Side-chain recognition between a minibinder and a Conexibacter DUF192 domain-containing protein

Target sequence: MCPNRLLPLARQPLLPPLDRLDARRAATPLARLRGLAGIAPDEVAATTALLLPRTRSIHTFAMRFPLDLVWIGHDGRAVRIDAAVPPRRLRACARAAEVLELPAGTALVARLRPGAPVR

Starting minibinder, 92 residues: MKDDKKTVKKARKLVERFYKEFKDDKTGREYFKSEEDLFKLLDKKEISVRQAVRFVIKLAEIFLEYYEEKYKDEEKIKALKKIIKELRKLLQ

Folding the sequences together gives this model.
Amino acid sequence: MCPNRLLPLARQPLLPPLDRLDARRAATPLARLRGLAGIAPDEVAATTALLLPRTRSIHTFAMRFPLDLVWIGHDGRAVRIDAAVPPRRLRACARAAEVLELPAGTALVARLRPGAPVR
Amino acid sequence: MKDDKKTVKKARKLVERFYKEFKDDKTGREYFKSEEDLFKLLDKKEISVRQAVRFVIKLAEIFLEYYEEKYKDEEKIKALKKIIKELRKLLQ
């Protein structure tokens, strides 16, 4: 089930096998700032994901669970994957055009490698 | 960016000014409690001053987009542009 705060956001199509994710797009500046911050661990599903467009850096300051990050280049391919990033951290990827955030431990992301098409 | 005491002190003051200017802003402060955590990470040397400055620039740029797009508040826009410019000089 999608967290209530994410329901108003437009769906973000992704390429298989990531198309099984319930991915949403953080199109506004505030949505990009918030990311998945503040959402309770029991509100997220294994398929929950949020794409932050035009984003090369993220924070986890208000996160209530660790994140997996898929940094996506301008060609729509993964350029770097950061697993299990704990709360209260900063991460950046200069080569990225955008980043996909999801709760850590998602099996679909565990098999993802740099160069894989994401969108 | 230099990691001496003078540069760190200037960066800290600029970051504090950003948060002070926007602490009552419903759109930013309500959704984000980063100042205390940011300074804790910096004080514990878990992040560099460069990382902290880059983070605040990111926040300021997001607020700038928001104010330019939605509120069109020229005083806030001008303040954000000035803070971003000063912070970017520290990264040089």

The site on the target combines a helical patch (P29, L30, R32, L33), strand residues (S57, I58, H59, L90), and loops bearing F61 and several arginines. At the start, binder helix 2 gathers S34, D37, L38 and L41 around target F61, while helix 3 lays F55, L59, I62 and F63 across the strands and helical patch. Binder D37 and E65 form salt bridges with target R88 and R32, respectively.

All structures and binding outcomes here come from computation, not experiment. Each design is built on and compared with the best so far, called the reference. Below, residues belong to the binder unless marked as the target's.

1. F32W/L41Y/L59I is computed to be unfavorable. In the reference, L41 rests on target F61 and L59 on target L33, while F32 has no steady partner. The design cannot be placed reliably on the target, and no single substitution can be blamed.

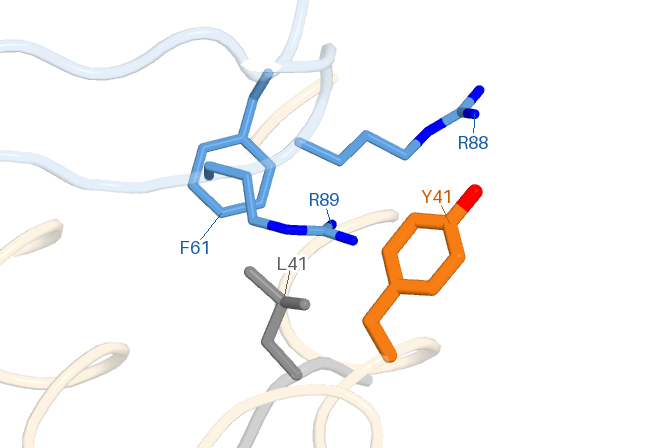
L41Y beside target F61, R88 and R89, with the old side chain gray, the new one orange and target residues blue. The close-ups each come from a single predicted structure, whose polar contacts are dashed; the description keeps to bonds found in a majority of the models.

2. L38M/F55V/I62Y weakens predicted binding. It alters three nonpolar contact residues: L38 at target F61, F55 at target H59, F61 and L90, and I62 at target P29 and L33. Their shapes may matter, but no dependable binding geometry emerges to show how.

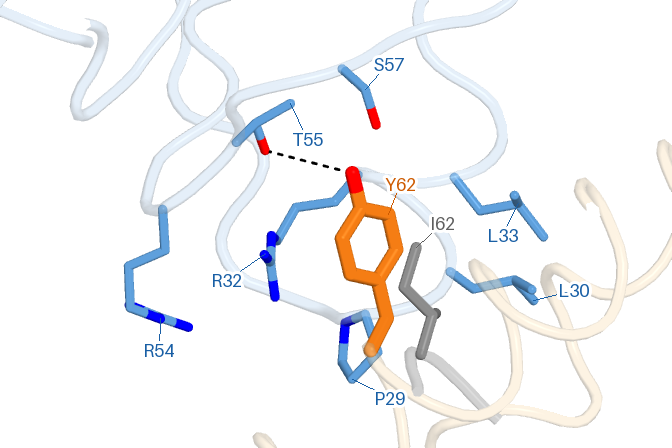
I62Y near target P29, R32 and L33.

3. With I47V/R54D/K58H, the modelled interface improves. On helix 3, K58 only grazes target T55 and S57, whereas H58 lies against both and hydrogen-bonds to the latter's backbone. Loop residue V47 keeps the contact with target L90, and position 54 still has no steady partner. Elsewhere, I62 reaches target R32 and E65 gains a salt bridge to target R54. All three substitutions are carried forward.

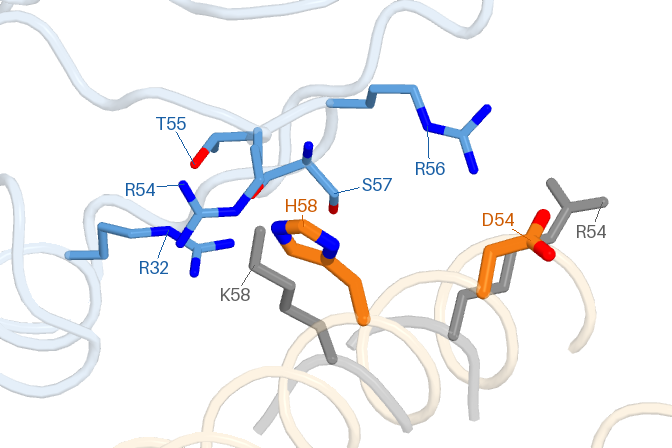
K58H and R54D with target T55, R56 and S57.

4. F63I/E65D is predicted to destabilize the complex greatly. Reference F63 touches target L33, and E65 pairs with target R32 and R54. Aspartate keeps the charge but may lack the reach, although the design's uncertain placement and second substitution leave this open.

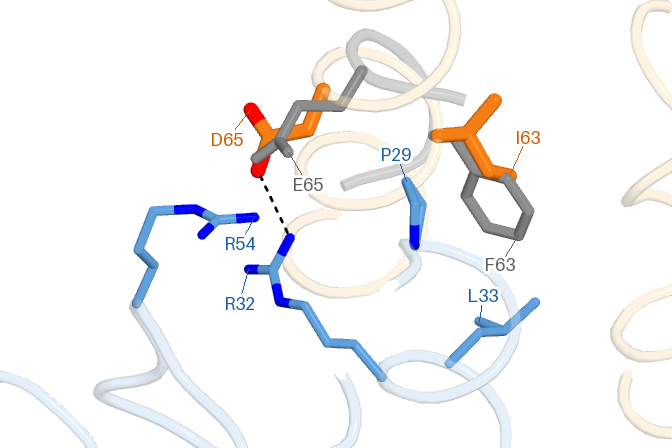
E65D and F63I with target P29, R32, L33 and R54.

5. F63P makes predicted binding much weaker. A ring that meets target L33 is removed, and no convincing complex results. Proline, lacking a backbone NH, probably also disturbs helix 3.

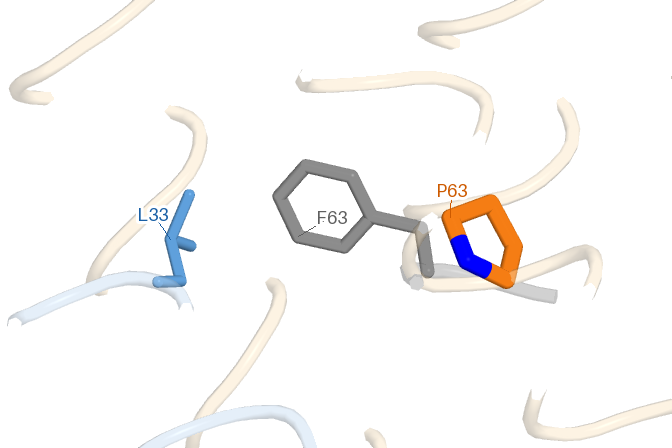
F63P beside target L33.

6. L41H/E65Y is computed to be strongly unfavorable. Reference L41 lies against target F61 and R89, and neutral tyrosine cannot reproduce the salt bridges of E65. Either change could be responsible, and the new contacts cannot be assigned.

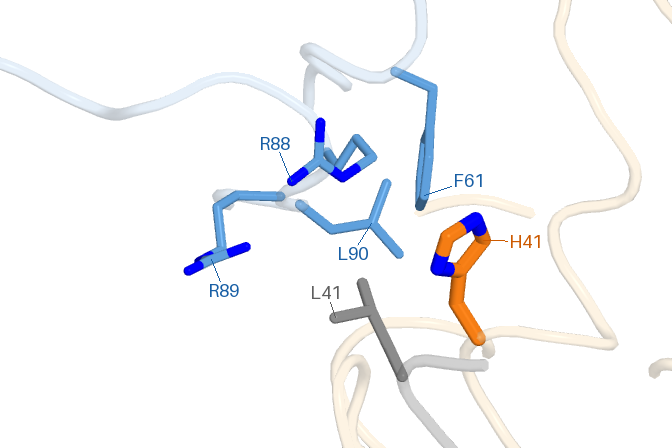
L41H among target F61, R88, R89 and L90.

7. On the reversal H58K, the modelled interface deteriorates. Lysine merely brushes target R32, T55 and S57 and loses the backbone hydrogen bond, while I62 parts from target R32 and F63 from target L33. This isolates a benefit of histidine, whose compact ring appears to suit these arginine-rich surroundings better than a flexible cation.

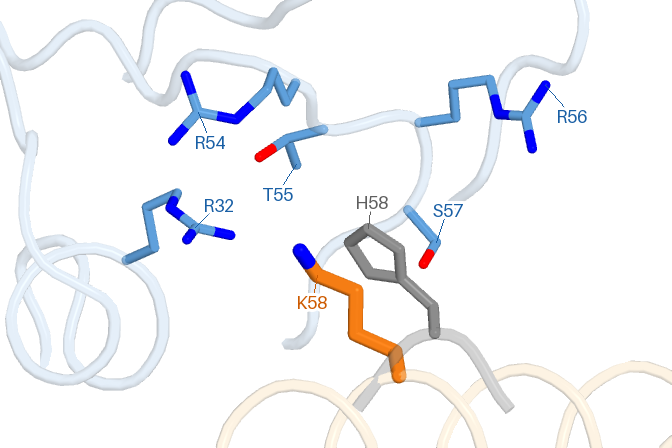
H58K near target R32, T55 and S57.

8. I62M is predicted to destabilize the complex severely. Isoleucine nestles against target P29, R32 and L33, while methionine yields no reliable arrangement. Both are nonpolar, so the compact, branched shape is the likely advantage.

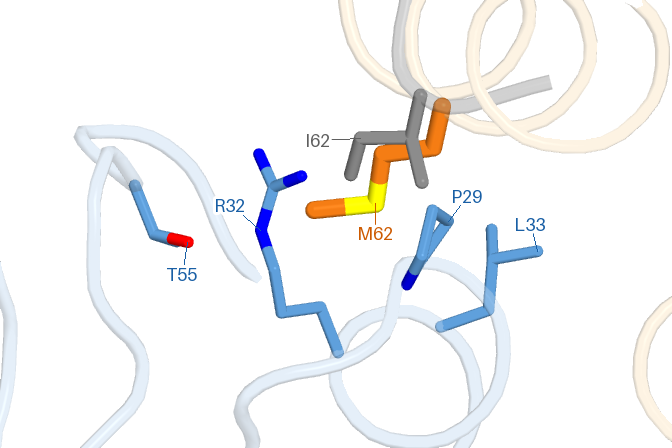
I62M with target P29, R32, L33 and T55.

9. S34V strengthens predicted binding. Both side chains contact target F61 from helix 2, but valine plausibly offers the ring a better nonpolar surface. D54 now forms a salt bridge with target R56, H58 hydrogen-bonds to that residue's backbone, and Y66 replaces F63 against target L33. Although E30 loses a salt bridge to target R34, V34 joins the reference.

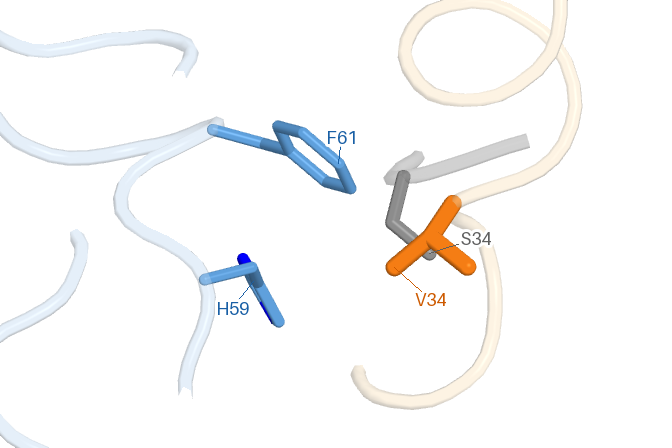
S34V beside target H59 and F61.

10. L38A is computed to be favorable. Alanine scarcely reaches target F61, which leucine contacts fully, so the gain may come from letting helix 2 settle differently. T27 and E30 now meet target P29 and L30, respectively, and Y31 hydrogen-bonds to the backbone of target P29. Losses include the salt bridge from D37 to target R88 and the contact of I62 with target P29. A38 is retained.

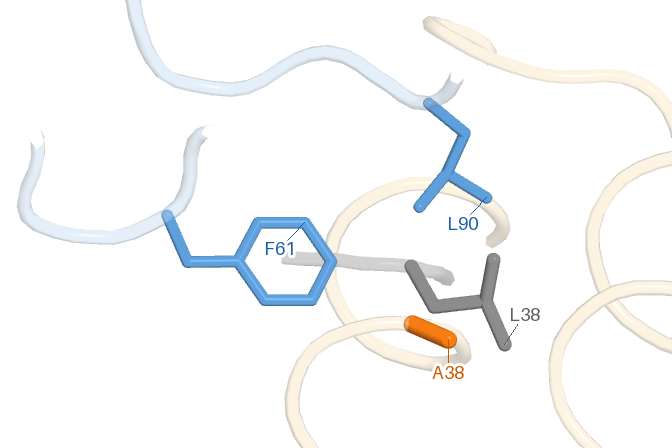
L38A with target F61 and L90.

11. With A38E/I62W, the modelled interface deteriorates sharply. A charge is introduced near target F61, and a bulky indole replaces the isoleucine against target R32. Either could be a poor fit, but the geometry is too uncertain to say.

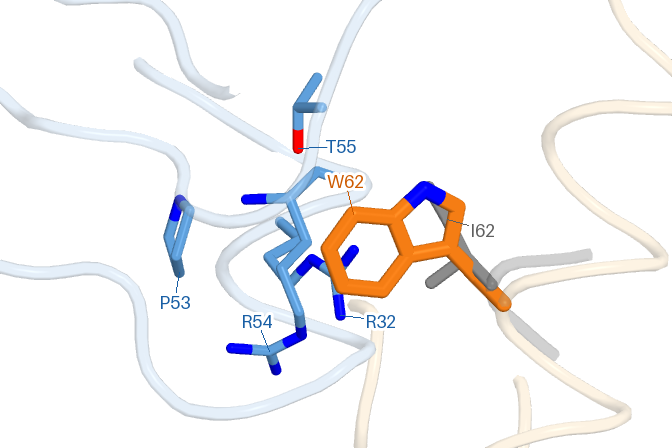
I62W, overlaid on the earlier design's pose, near target R32, P53, R54 and T55.

12. Predicted binding is far weaker with V34G. Valine spans target L33, H59 and F61, whereas glycine only skims the last. Some contacts appear elsewhere, but T27 and E30 lose theirs with the target's helical patch. Reduced packing and a more flexible helix are both plausible causes.

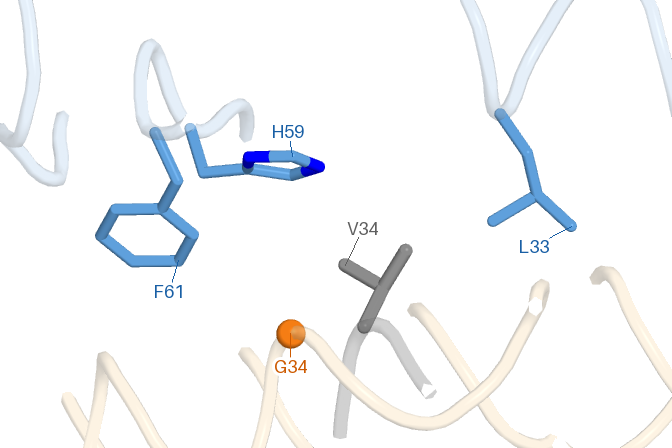
V34G beside target L33, H59 and F61.

13. E65M is computed to be highly unfavorable. Methionine has similar reach but no charge to pair with target R32 and R54, and the binder finds no well-defined position. This lone substitution points to the carboxylate as the important feature.

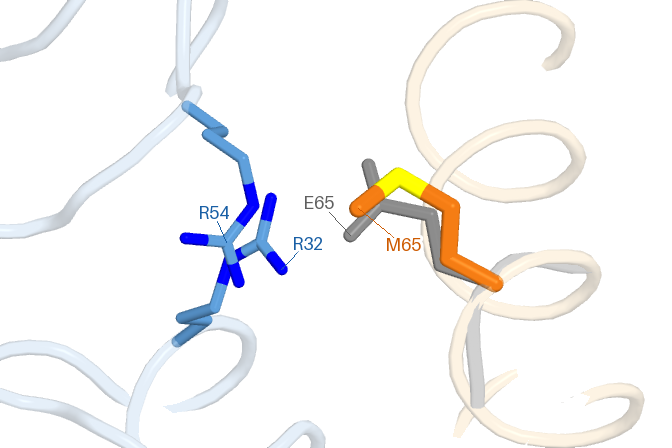
E65M, overlaid on the earlier design's pose, with target R32 and R54.

14. L41F/D54A/E61K is predicted to destabilize the complex markedly. The binder shifts, with F41 against target F61, A62 and R88, and the salt bridges from D54 and E61 to target R56 both disappear. Lost charge pairing is a reasonable explanation, though it cannot be separated from the added bulk at position 41.

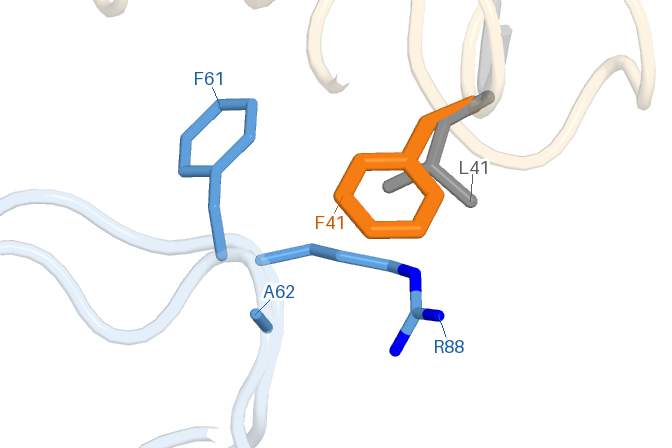
L41F, with the old binder overlaid on the new pose, near target F61, A62 and R88.

15. H58E gives weaker predicted binding. Glutamate keeps the hydrogen bond to the backbone of target R56 and adds bonds to target S57, but gives up target T55. T27 and E30 also leave the target's helical patch. The added hydrogen bonds apparently do not compensate, even with new packing by L41 and I62.

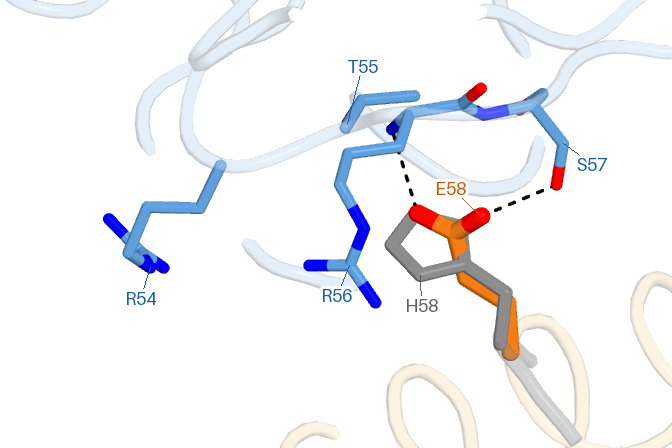
H58E alongside target R54, T55, R56 and S57.

16. E35F/L41A is predicted to stabilize the complex. Position 35 has no steady target contact before or after, while A41 keeps target F61 but releases target R88 and R89. E46 and V47 in the binder's loop take up those arginines, and Q51 hydrogen-bonds to the backbone of target L90. Alanine may make room for this approach, though an indirect effect of F35 is possible. Both substitutions enter the reference.

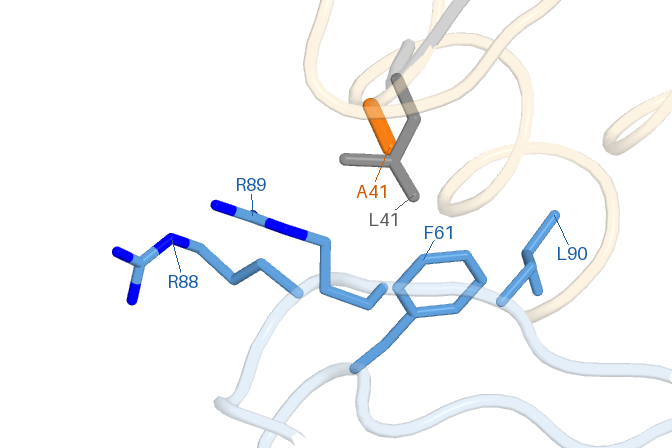
L41A among target F61, R88, R89 and L90.

17. V47I/D54K/E65N leaves predicted binding much weaker. It enlarges the residue against target R89 and L90, reverses a charge facing target R56, and neutralizes the partner of target R32 and R54. The charge changes are the likelier cause, but there is no trustworthy structure to confirm it.

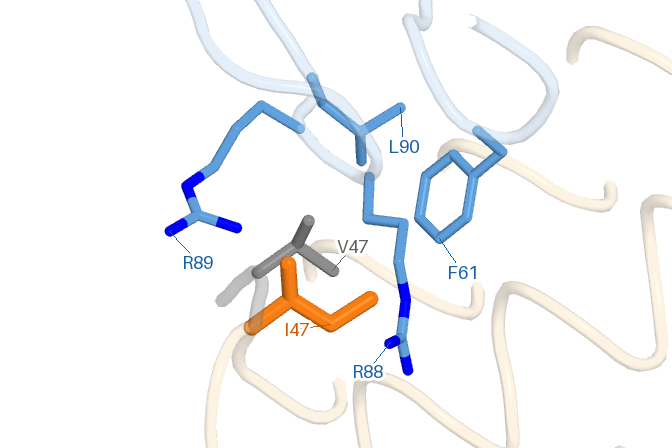
V47I near target F61, R88, R89 and L90.

18. F55H leaves the modelled interface about as good as before. Histidine preserves contact with target S57, I58, H59 and L90, losing target F61 but gaining a hydrogen bond to target S57. The exchange seems to balance, and the reference keeps F55.

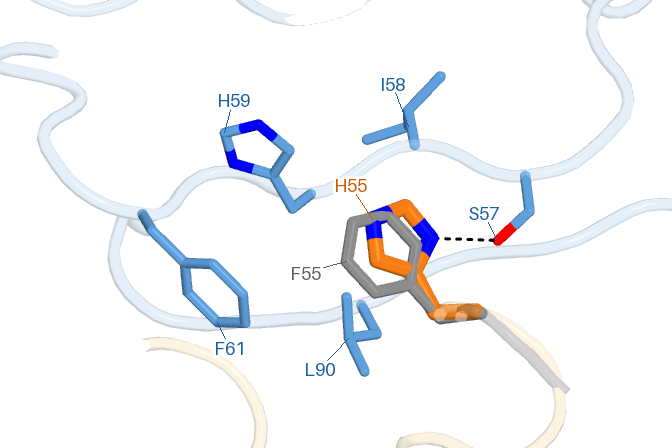
F55H with target S57, I58, H59, F61 and L90.

The best overall is design 16, which carries S34V/E35F/L38A/L41A/I47V/R54D/K58H. Its interface is modelled with confidence, and its predicted binding is far stronger than at the start.

Final sequence: MKDDKKTVKKARKLVERFYKEFKDDKTGREYFKVFEDAFKALDKKEVSVRQAVDFVIHLAEIFLEYYEEKYKDEEKIKALKKIIKELRKLLQ

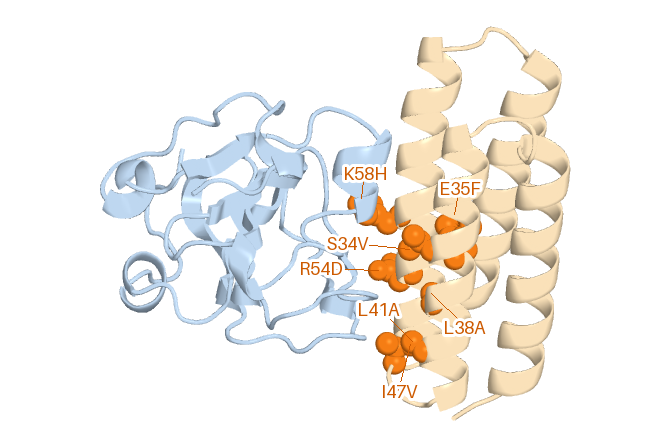
The final complex, with the target pale blue, the binder pale orange and side chains that differ from the start as orange spheres.

The predictions favor compact nonpolar side chains around target F61: valine at binder position 34, alanine at 38 and, less certainly, alanine at 41. This arrangement accompanies contacts from T27, E30 and Y31 to the target's helical patch, and from E46, V47 and Q51 to target R88 through L90. On helix 3, they favor a ring at 55 (phenylalanine or histidine), histidine at 58 and isoleucine at 62. Acidic residues suit the target's arginines, most clearly E65 with target R32 and R54, and probably D54 and E61 with target R56.

They disfavor glycine at 34, lysine or glutamate at 58, methionine at 62, proline at 63 and loss of the charge at 65. Aromatic rings at 41 or 62 and lysines facing target R56 also look unpromising, although these appear only alongside other substitutions.